Designing a minibinder against an ACT domain-containing protein

The target was an ACT domain-containing protein from a Phycisphaerae bacterium.

Target sequence: MAEIRQHIVAEVHDEAGKLSELTDRIKFAGVNIQAMCGWSEKGRGHVMFLTDDNDKAVEAIGPVVDNVRTEEVVCVMVPNRPGALSEVAHKVGDIGIFIKAIYAGPDDETEAMIILSTDNNARAVAEIA

Starting binder sequence: MSEHWVAEADPNLSPEEIAELLEKARRKLRKRGKPNASVLVSNEIPVSEEERERFEKLLKEDD

Backbone model:
């Protein structure tokens, strides 16, 4: 199962408690966070969120971030077993698609949600399906 | 909130190699009792030296 979705990309000052503040605001708005990841760069924090209502999430965190936008991504549900993700990567590699970034959020032992940013998300989804 | 792990991948890595880095990190984190930790691998983001070293240490563990 693969589909095109949007995820949220935000930039913040890298300070203690900021990530918790962002997630608290999203959850208080009634929005479910389906996956997330973050990193730090020279005092800047970067966070990516996959949510079930990006408009509400962006509205909730906008006052406390330096920058926020949405970006197109591919979401893939893969079995949580050896080789499952490699099969997906092989399919996109065979048609010359480039993976720019890949992340995973929490999984439940049977399946994982994998998020891909590629140079041609529409073709990637068509090939994985 | 969950821990986050990030790696800057060599831009020349194949999709399969990028996916394998993610899978290796996820397997090691699960063995550490951290199945909900997030892992990111990207060839387009700069990663701090501290974060790079953390990721490399994770991959080198004997478990």
């Amino acid at each position: 199962m693969a589909e095109i979705r949007q995820h949220i990309v935000a930039e913040v000052h890298d300070e203690a408690g900021k990530l918790s503040e962002l997630t608290d605001r999203i959850k208080f708005a009634g929005v479910n966070i389906q996956a997330m990841c973050g990193w730090s760069e020279k005092g800047r924090g970067h966070v990516m969120f996959l949510t079930d209502d990006n408009d509400k999430a962006v509205e909730a965190i906008g006052p406390v971030v330096d920058n926020v936008r949405t970006e197109e991504v591919v979401c893939v549900m893969v079995p949580n077993r050896p080789g499952a993700l490699s099969e997906v990567a092989h399919k996109v590699g065979d048609i010359g698609i480039f993976i720019k970034a890949i992340y995973a959020g929490p999984d439940d032992e049977t399946e994982a949600m994998i998020i891909l940013s590629t140079d041609n998300n529409a073709r990637a989804v068509a090939e994985i399906a | 909130m969950s821990e986050h792990w990030v790696a800057e991948a060599d831009p020349n890595l194949s999709p399969e190699e990028i996916a394998e880095l993610l899978e290796k990190a996820r397997r090691k984190l699960r063995k550490r009792g951290k199945p909900n930790a997030s892992v990111l691998v990207s060839n387009e983001i700069p990663v701090s030296e501290e974060e790079r070293e953390r990721f490399e240490k994770l991959l080198k563990e004997d478990d």

All structures and binding outcomes described here were predicted by computation, and none was measured.

Round 1 made the binder substitutions I18A/P46E/E51S. I18 had rested against target I99, P46 against target E41, and E51 against target W39 and S40. When the substitutions were modeled, the complex was destabilized. A18 and S51 only grazed the target, and a hydrogen bond to the target S40 backbone disappeared. E46 gained a backbone hydrogen bond with target W39 but put a negative charge beside target E41. Lost packing and repulsion probably outweighed the gains.

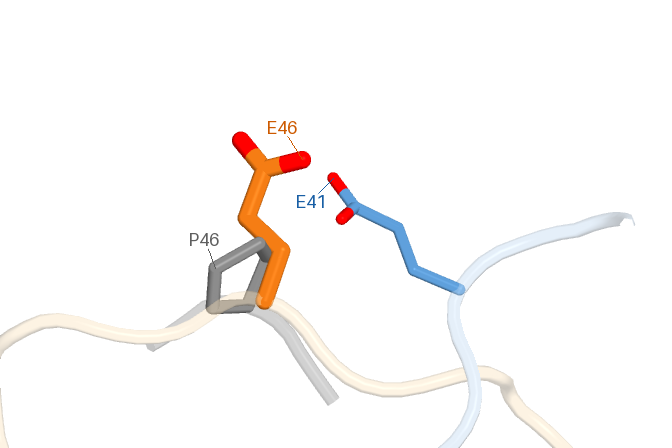
P46E beside target E41, with the old side chain in gray, the new one in orange and the target residue in blue. The close-ups each come from a single predicted structure, whose polar contacts are dashed; the discussion ignores those that don't recur across predictions.

Round 2 applied V6P/E23R to the starting design. V6, in the first strand, had touched target W39, and E23, in the first helix, target L85. Against the working design, the variant lost heavily on predicted affinity. Neither new residue held a contact, and binder L40 lost target M48 and Y103. Proline lacks a backbone NH and may have distorted the strand.

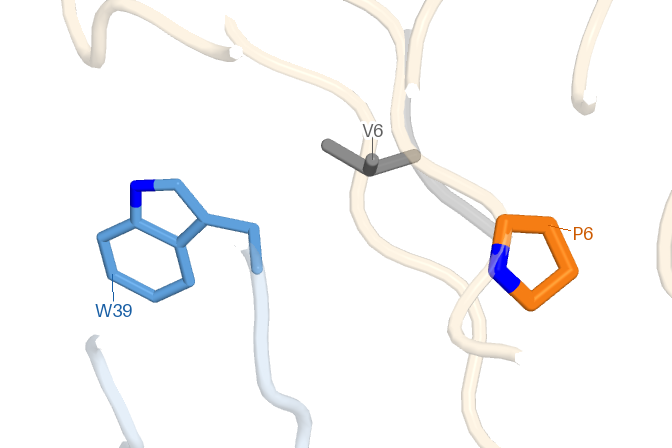
V6P with target W39.

Round 3 tried L13A/E23R. The loop residue L13 had made no lasting contact, while E23 had lain against target L85. It seemed from the prediction that the pair left affinity higher, and this variant became the working design. A13 brushed target F98, R23 had no steady partner, and binder I18 gained packing on target I102, although binder E51 loosened from target W39. The added hydrophobic contact may have helped, but neither substitution was tested alone.

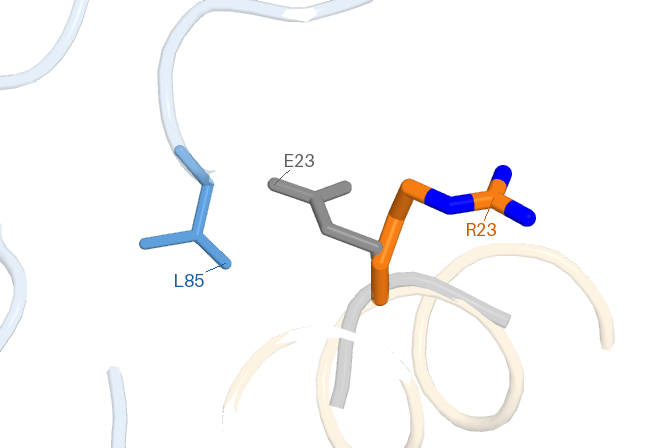
E23R with target L85.

Round 4 placed A19F/L22A/R23E in the first helix. A19 had touched target L85, L22 had touched target I102 and Y103, and R23 had been free. The computed verdict on binding was much worse. F19 reached a broad hydrophobic patch including target V88, I99 and L116, while A22 kept only target I102 and binder P15 lost target A89. Despite its new contacts, the bulky ring may have shifted the helix.

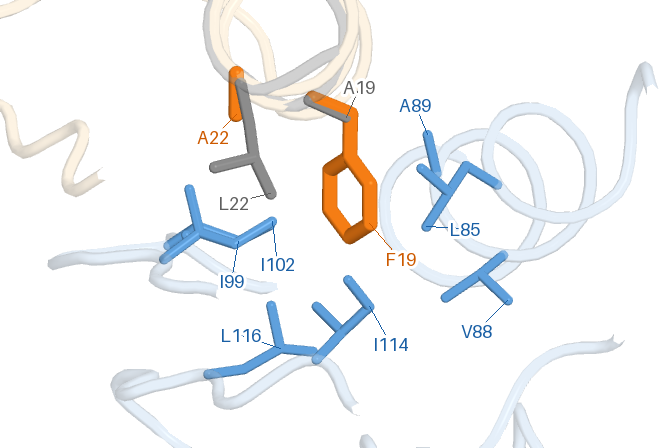
A19F/L22A among target L85, V88, A89, I99, I102 and L116.

Round 5 introduced V6L/E16D/E51S. V6 had packed against target W39, E16 had touched target A89 and hydrogen-bonded to target H90, and E51 had skimmed target W39 and S40. Relative to the working design, predicted binding deteriorated sharply. L6 kept its partner, D16 held target H90 but no longer reached A89, and S51 lost touch. The shorter side chains may have mattered, though these small changes hardly explained so large a drop.

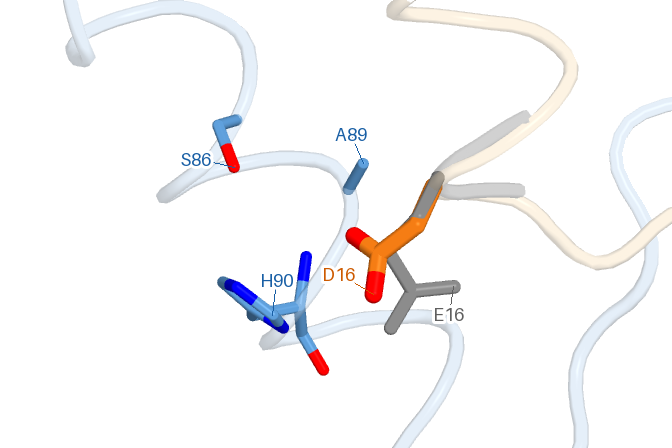
E16D with target S86, A89 and H90.

Round 6 tested P15W/N43D/P46K. P15 had nestled against target A89, G93 and I99, N43 had hydrogen-bonded to the target backbone at I99 and K100, and P46 had grazed target E41. With these substitutions introduced, predicted affinity fell steeply. The binder could not be placed reliably, so its new contacts were unknown. Tryptophan was plausibly too large for the proline's niche.

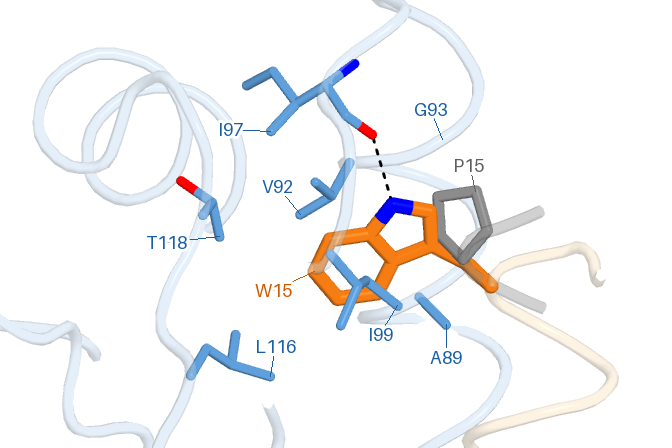
P15W among target A89, V92, G93, I97 and I99.

Round 7 made N36L/V39W. The loop residue N36 had lightly touched target P106, and V39, in the second strand, had skimmed target I102, Y103 and A104. When the pair was modeled, the complex was strongly destabilized. No trustworthy arrangement emerged. A large indole ring might have hindered the pairing of this strand with the target's.

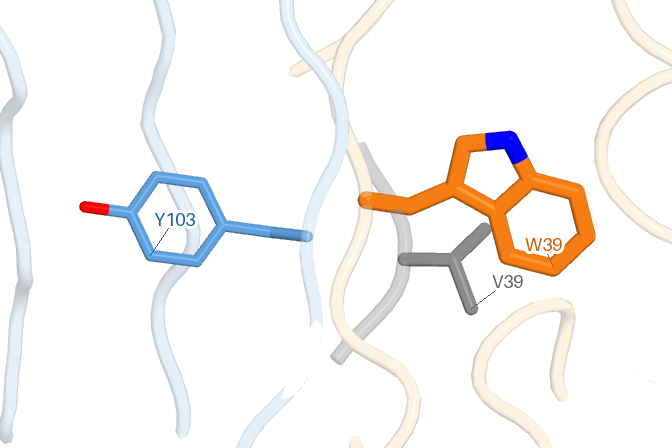
V39W with target Y103.

Round 8 tried A13V/V39T. Both old residues had made only glancing contacts, A13 with target F98 and V39 with target I102 through A104. Against the working design, the variant lost badly on predicted affinity. Its position on the target was uncertain. Threonine is about the size of valine, so polarity at 39 or added bulk at 13 was a possible cause, but the contacts gave no explanation.

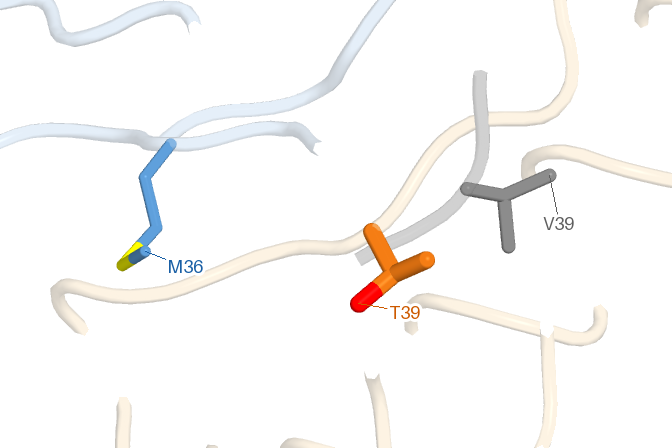
V39T with target M36.

Round 9 combined I18A/K34L/E51S. I18 had packed against target I99 and I102, K34 had no regular partner, and E51 had brushed target W39 and S40. The combination appeared to leave computed affinity lower. A18 scarcely reached target I102, and neither L34 nor S51 engaged the target. Alanine was probably too small to cover the two isoleucines, although E51S accompanied it here as in round 1.

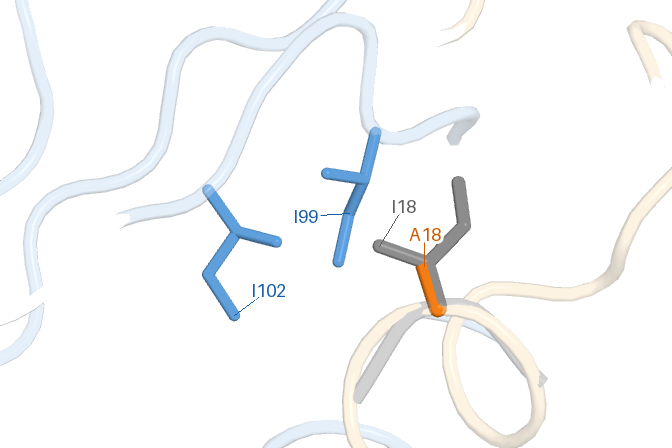
I18A with target I99 and I102.

Round 10 introduced M1L/R30V/V41L. M1 had touched target M36, R30 had formed a salt bridge with target D107, and V41 had both packed and paired backbones with target I102. The predicted verdict was that binding worsened greatly. L1 moved to target D14, L19 and V47, L41 kept the valine's contacts, and V30 made none. Binder I18 also lost target I102. The missing salt bridge and disturbed packing may have outweighed a new bridge from binder E44 to target K100.

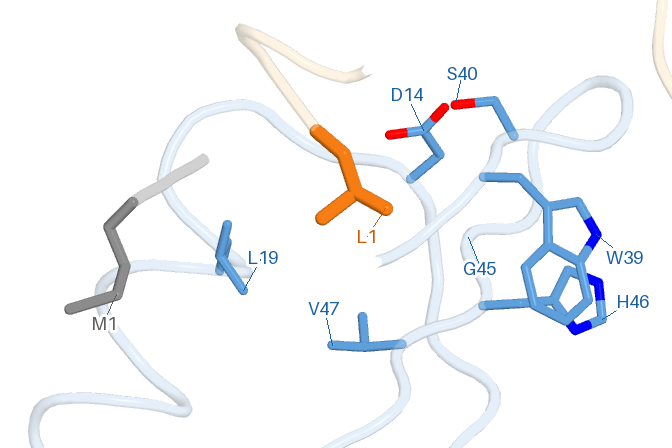
M1L with target D14, L19 and V47, the old binder laid onto the new pose.

Round 11 made I18Q/L40M. I18 had covered target I99 and I102, and L40, in the second strand, had sat among target C37, W39, M48 and Y103. Relative to the working design, modeled binding deteriorated severely. M40 retained the leucine's partners. Q18 lost target I102 and hydrogen-bonded to the target I99 backbone, while binder N43 lost its own bond there. A polar amide was probably a poor replacement on this hydrophobic patch, though the flexible methionine could have contributed.

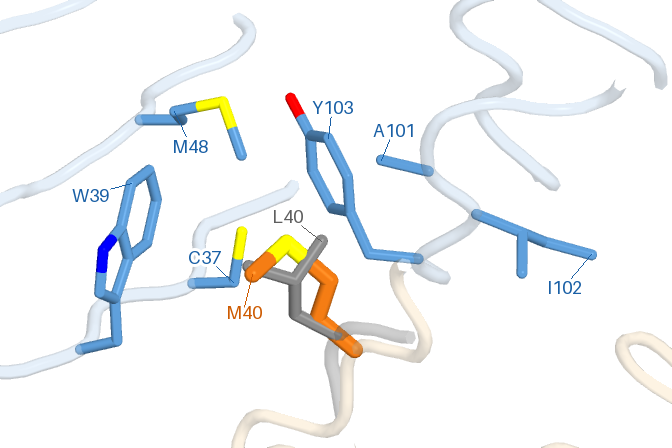
L40M among target C37, W39, M48 and Y103.

Round 12 tested R26A/L40E/E44Q. R26 had touched target A104 and formed a salt bridge with target D107, L40 had filled the site beside target W39, and E44 had leaned on target K100. With these introduced, expected affinity fell sharply. No dependable complex was obtained. Burying a carboxylate among nonpolar groups is costly, and removing the arginine likely added to the penalty.

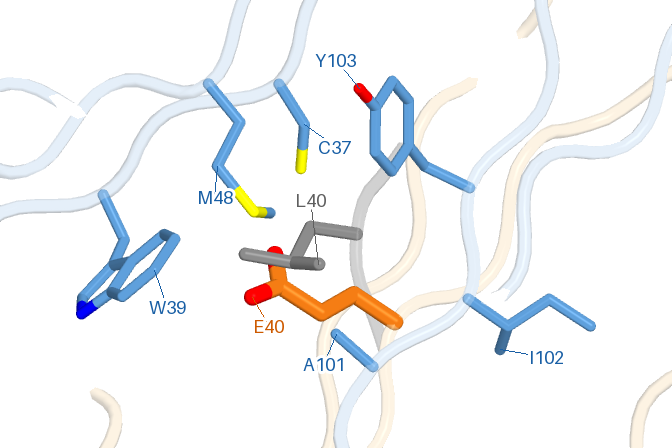
L40E among target C37, W39, M48 and Y103.

Round 13 tried P15I/R30N/N43D. P15 had met target A89, G93 and I99, R30 had paired with target D107, and N43 had bonded to the target backbone at I99 and K100. When the variant was modeled, the complex was greatly destabilized. Its geometry remained unresolved. Unlike asparagine, aspartate cannot donate a side-chain hydrogen bond to a backbone carbonyl, a possible factor here and in round 6, but both rounds also replaced P15.

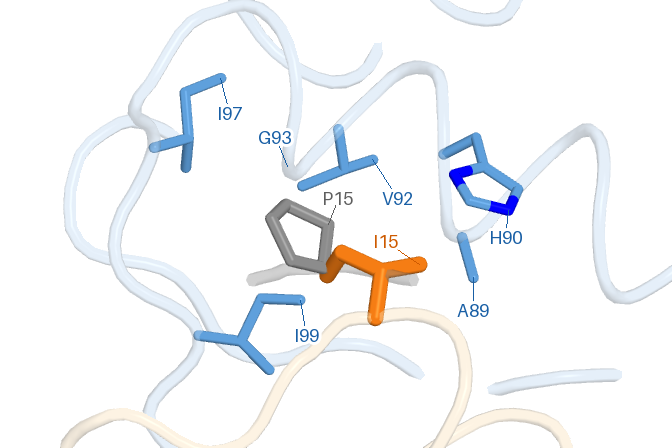
P15I among target A89, H90, V92, G93 and I99.

Round 14 placed H4F/V6L/E8Y in the first strand. H4 had touched target G38, V6 had touched target W39, and E8 had no persistent contact. Against the working design, the variant lost on predicted affinity. F4 spread over target L19, M36, C37 and G38, L6 stayed on target W39, and Y8 found no partner. These contacts did not explain the loss.

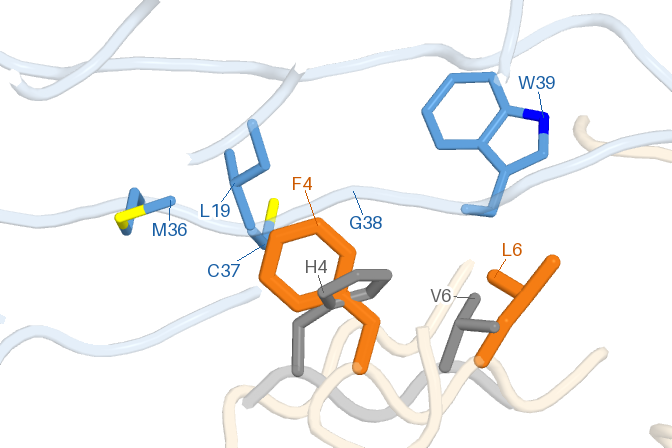
H4F/V6L with target L19, M36, C37, G38 and W39.

Round 15 made E16D/L40A/E44L. E16 had engaged target A89 and H90, L40 had contacted target C37, W39, M48 and Y103, and E44 had lain along target K100. The set seemed to leave predicted affinity far lower. No binding mode could be assigned with confidence. Alanine probably left a cavity at 40, and leucine at 44 offered no charge to complement the target lysine.

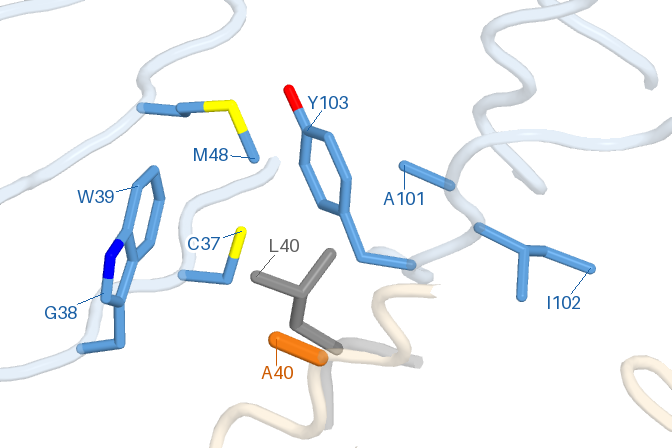
L40A with target C37, W39, M48 and Y103, the variant laid onto the earlier design's pose.

Round 16 put S38T/L40A/V41D in the second strand. S38 had touched target C37, L40 had occupied its hydrophobic site, and V41 had packed and paired with target I102. The computed verdict was much weaker binding. The binder found no convincing placement. Shrinking one nonpolar side chain and charging its neighbor likely undermined the strand's fit.

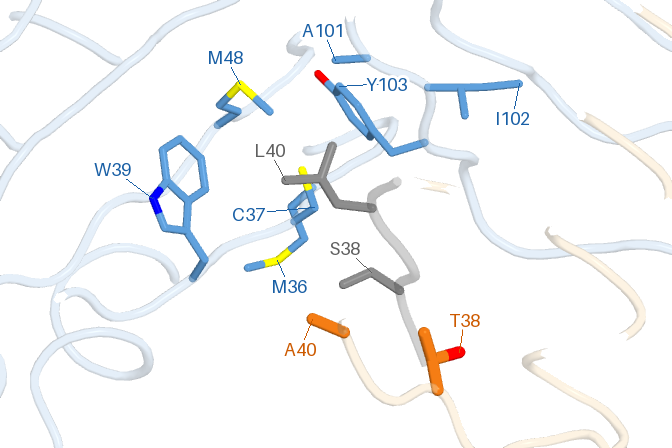
L40A/S38T with target M36, C37, W39, M48 and Y103, the variant laid onto the earlier design's pose.

Round 17 introduced V6S/P46R/S48D. V6 had rested on target W39, while in the loop after the second strand P46 had grazed target E41 and S48 had been unengaged. Relative to the working design, predicted binding improved, and all three substitutions were carried forward. S6 hydrogen-bonded to the target G38 backbone. R46 packed against target E41, though near the like charge of target K42. D48 paired backbones with target S40, touched target E41 and bonded to the target K42 backbone.

Elsewhere, binder V47 and E51 settled against target W39, and binder E44 formed a salt bridge with target K100. Binder V41 gave up its packing on target I102, and binder N43 its bond to target I99. A better-anchored loop was the likeliest reason for the gain, but no substitution could be credited alone.

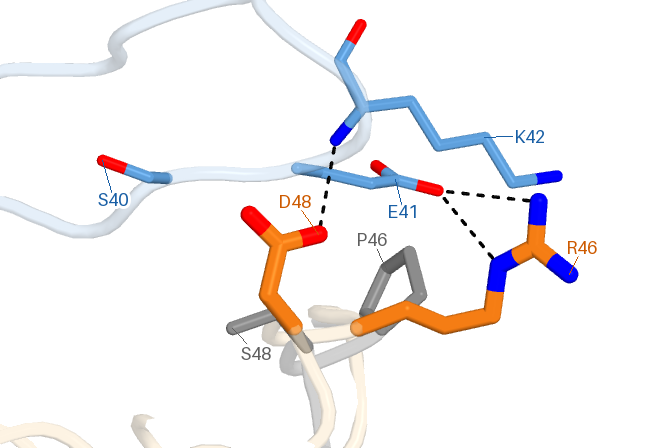
P46R/S48D with target S40, E41 and K42.

Round 18 tested R26E/S38L/E51D. R26 had contacted target A104 and D107, S38 had touched target C37, and E51 had packed against target W39 while bonding to the target S40 backbone. With these introduced, modeled affinity fell a long way. The new contacts could not be read reliably. Glutamate facing target D107 would be expected to turn attraction into repulsion, and leucine may have crowded target C37.

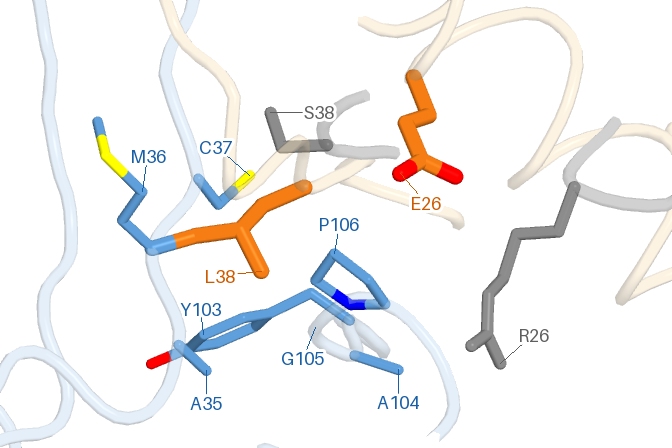
S38L/R26E with target M36, C37, Y103, A104 and P106.

Round 19 tried R23A/L40P/E51D. R23 had brushed target L85, L40 had sat among target C37, W39, M48 and Y103, and E51 had held target W39 and S40. When these were modeled, the complex was severely destabilized. No credible bound structure resulted. Proline probably both underfilled the leucine's site and disrupted the strand, while the shorter aspartate may have lacked reach.

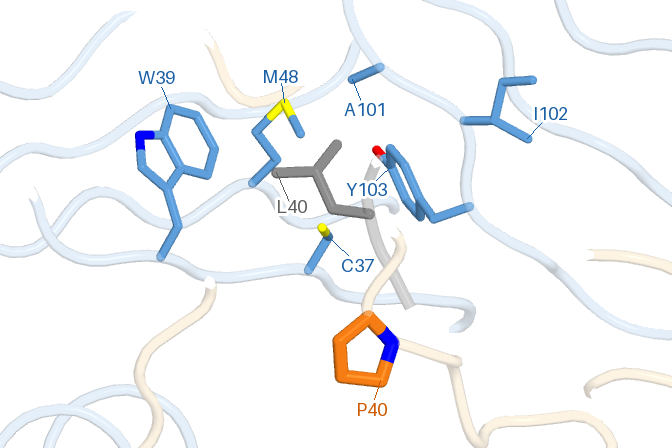
L40P among target C37, W39, M48 and Y103.

The best design overall combined L13A/E23R from round 3 with V6S/P46R/S48D from round 17. It was predicted to bind far better than the starting design, with a confidently modeled interface.

Final binder sequence: MSEHWSAEADPNASPEEIAELLRKARRKLRKRGKPNASVLVSNEIRVDEEERERFEKLLKEDD

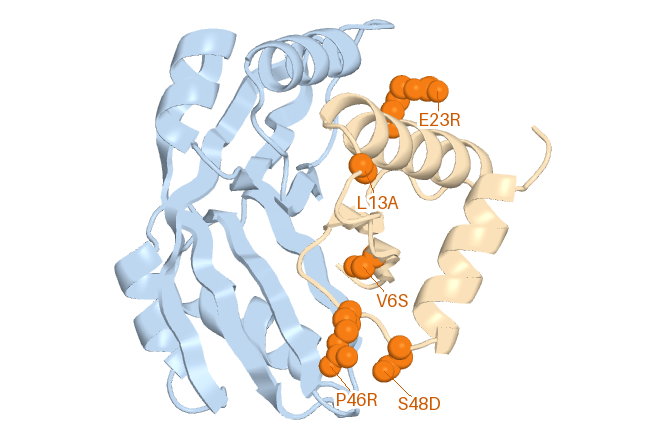
The final complex, with the target in pale blue, the binder in pale orange and side chains that differ from the start as orange spheres.

The predictions favored a binder with closely fitted nonpolar side chains at the center of the interface. In the first helix, compact P15 and A19 and larger aliphatic I18 and L22 covered the target surface around L85, A89, I99 and I102. In the second strand, L40 lay among target C37, W39, M48 and Y103, with small S38 nearby, while binder V41, S42 and N43 hydrogen-bonded to the target backbone at I102 and K100.

Around this center, they favored polar residues with specific partners: binder E16 for target H90, binder R26 for target D107, binder E44 for target K100, and binder S6 for the target G38 backbone. They also favored an engaged stretch from binder I45 to E51, with nonpolar I45 and V47 on target W39, and charged R46, D48 and E51 along target S40 through K42.

Because substitutions always came in groups, the cautions about single positions remained inferences. The predictions argued against replacing binder L40, shrinking I18 or making it polar, charging V41, adding bulk at 15, 19, 38 or 39, and putting proline in a strand. They also disfavored variants that lost the amide of binder N43 or the arginines facing target D107. Extra hydrophobic contact alone did not ensure stronger predicted binding, and the favored designs kept the nonpolar center intact while changing its edges.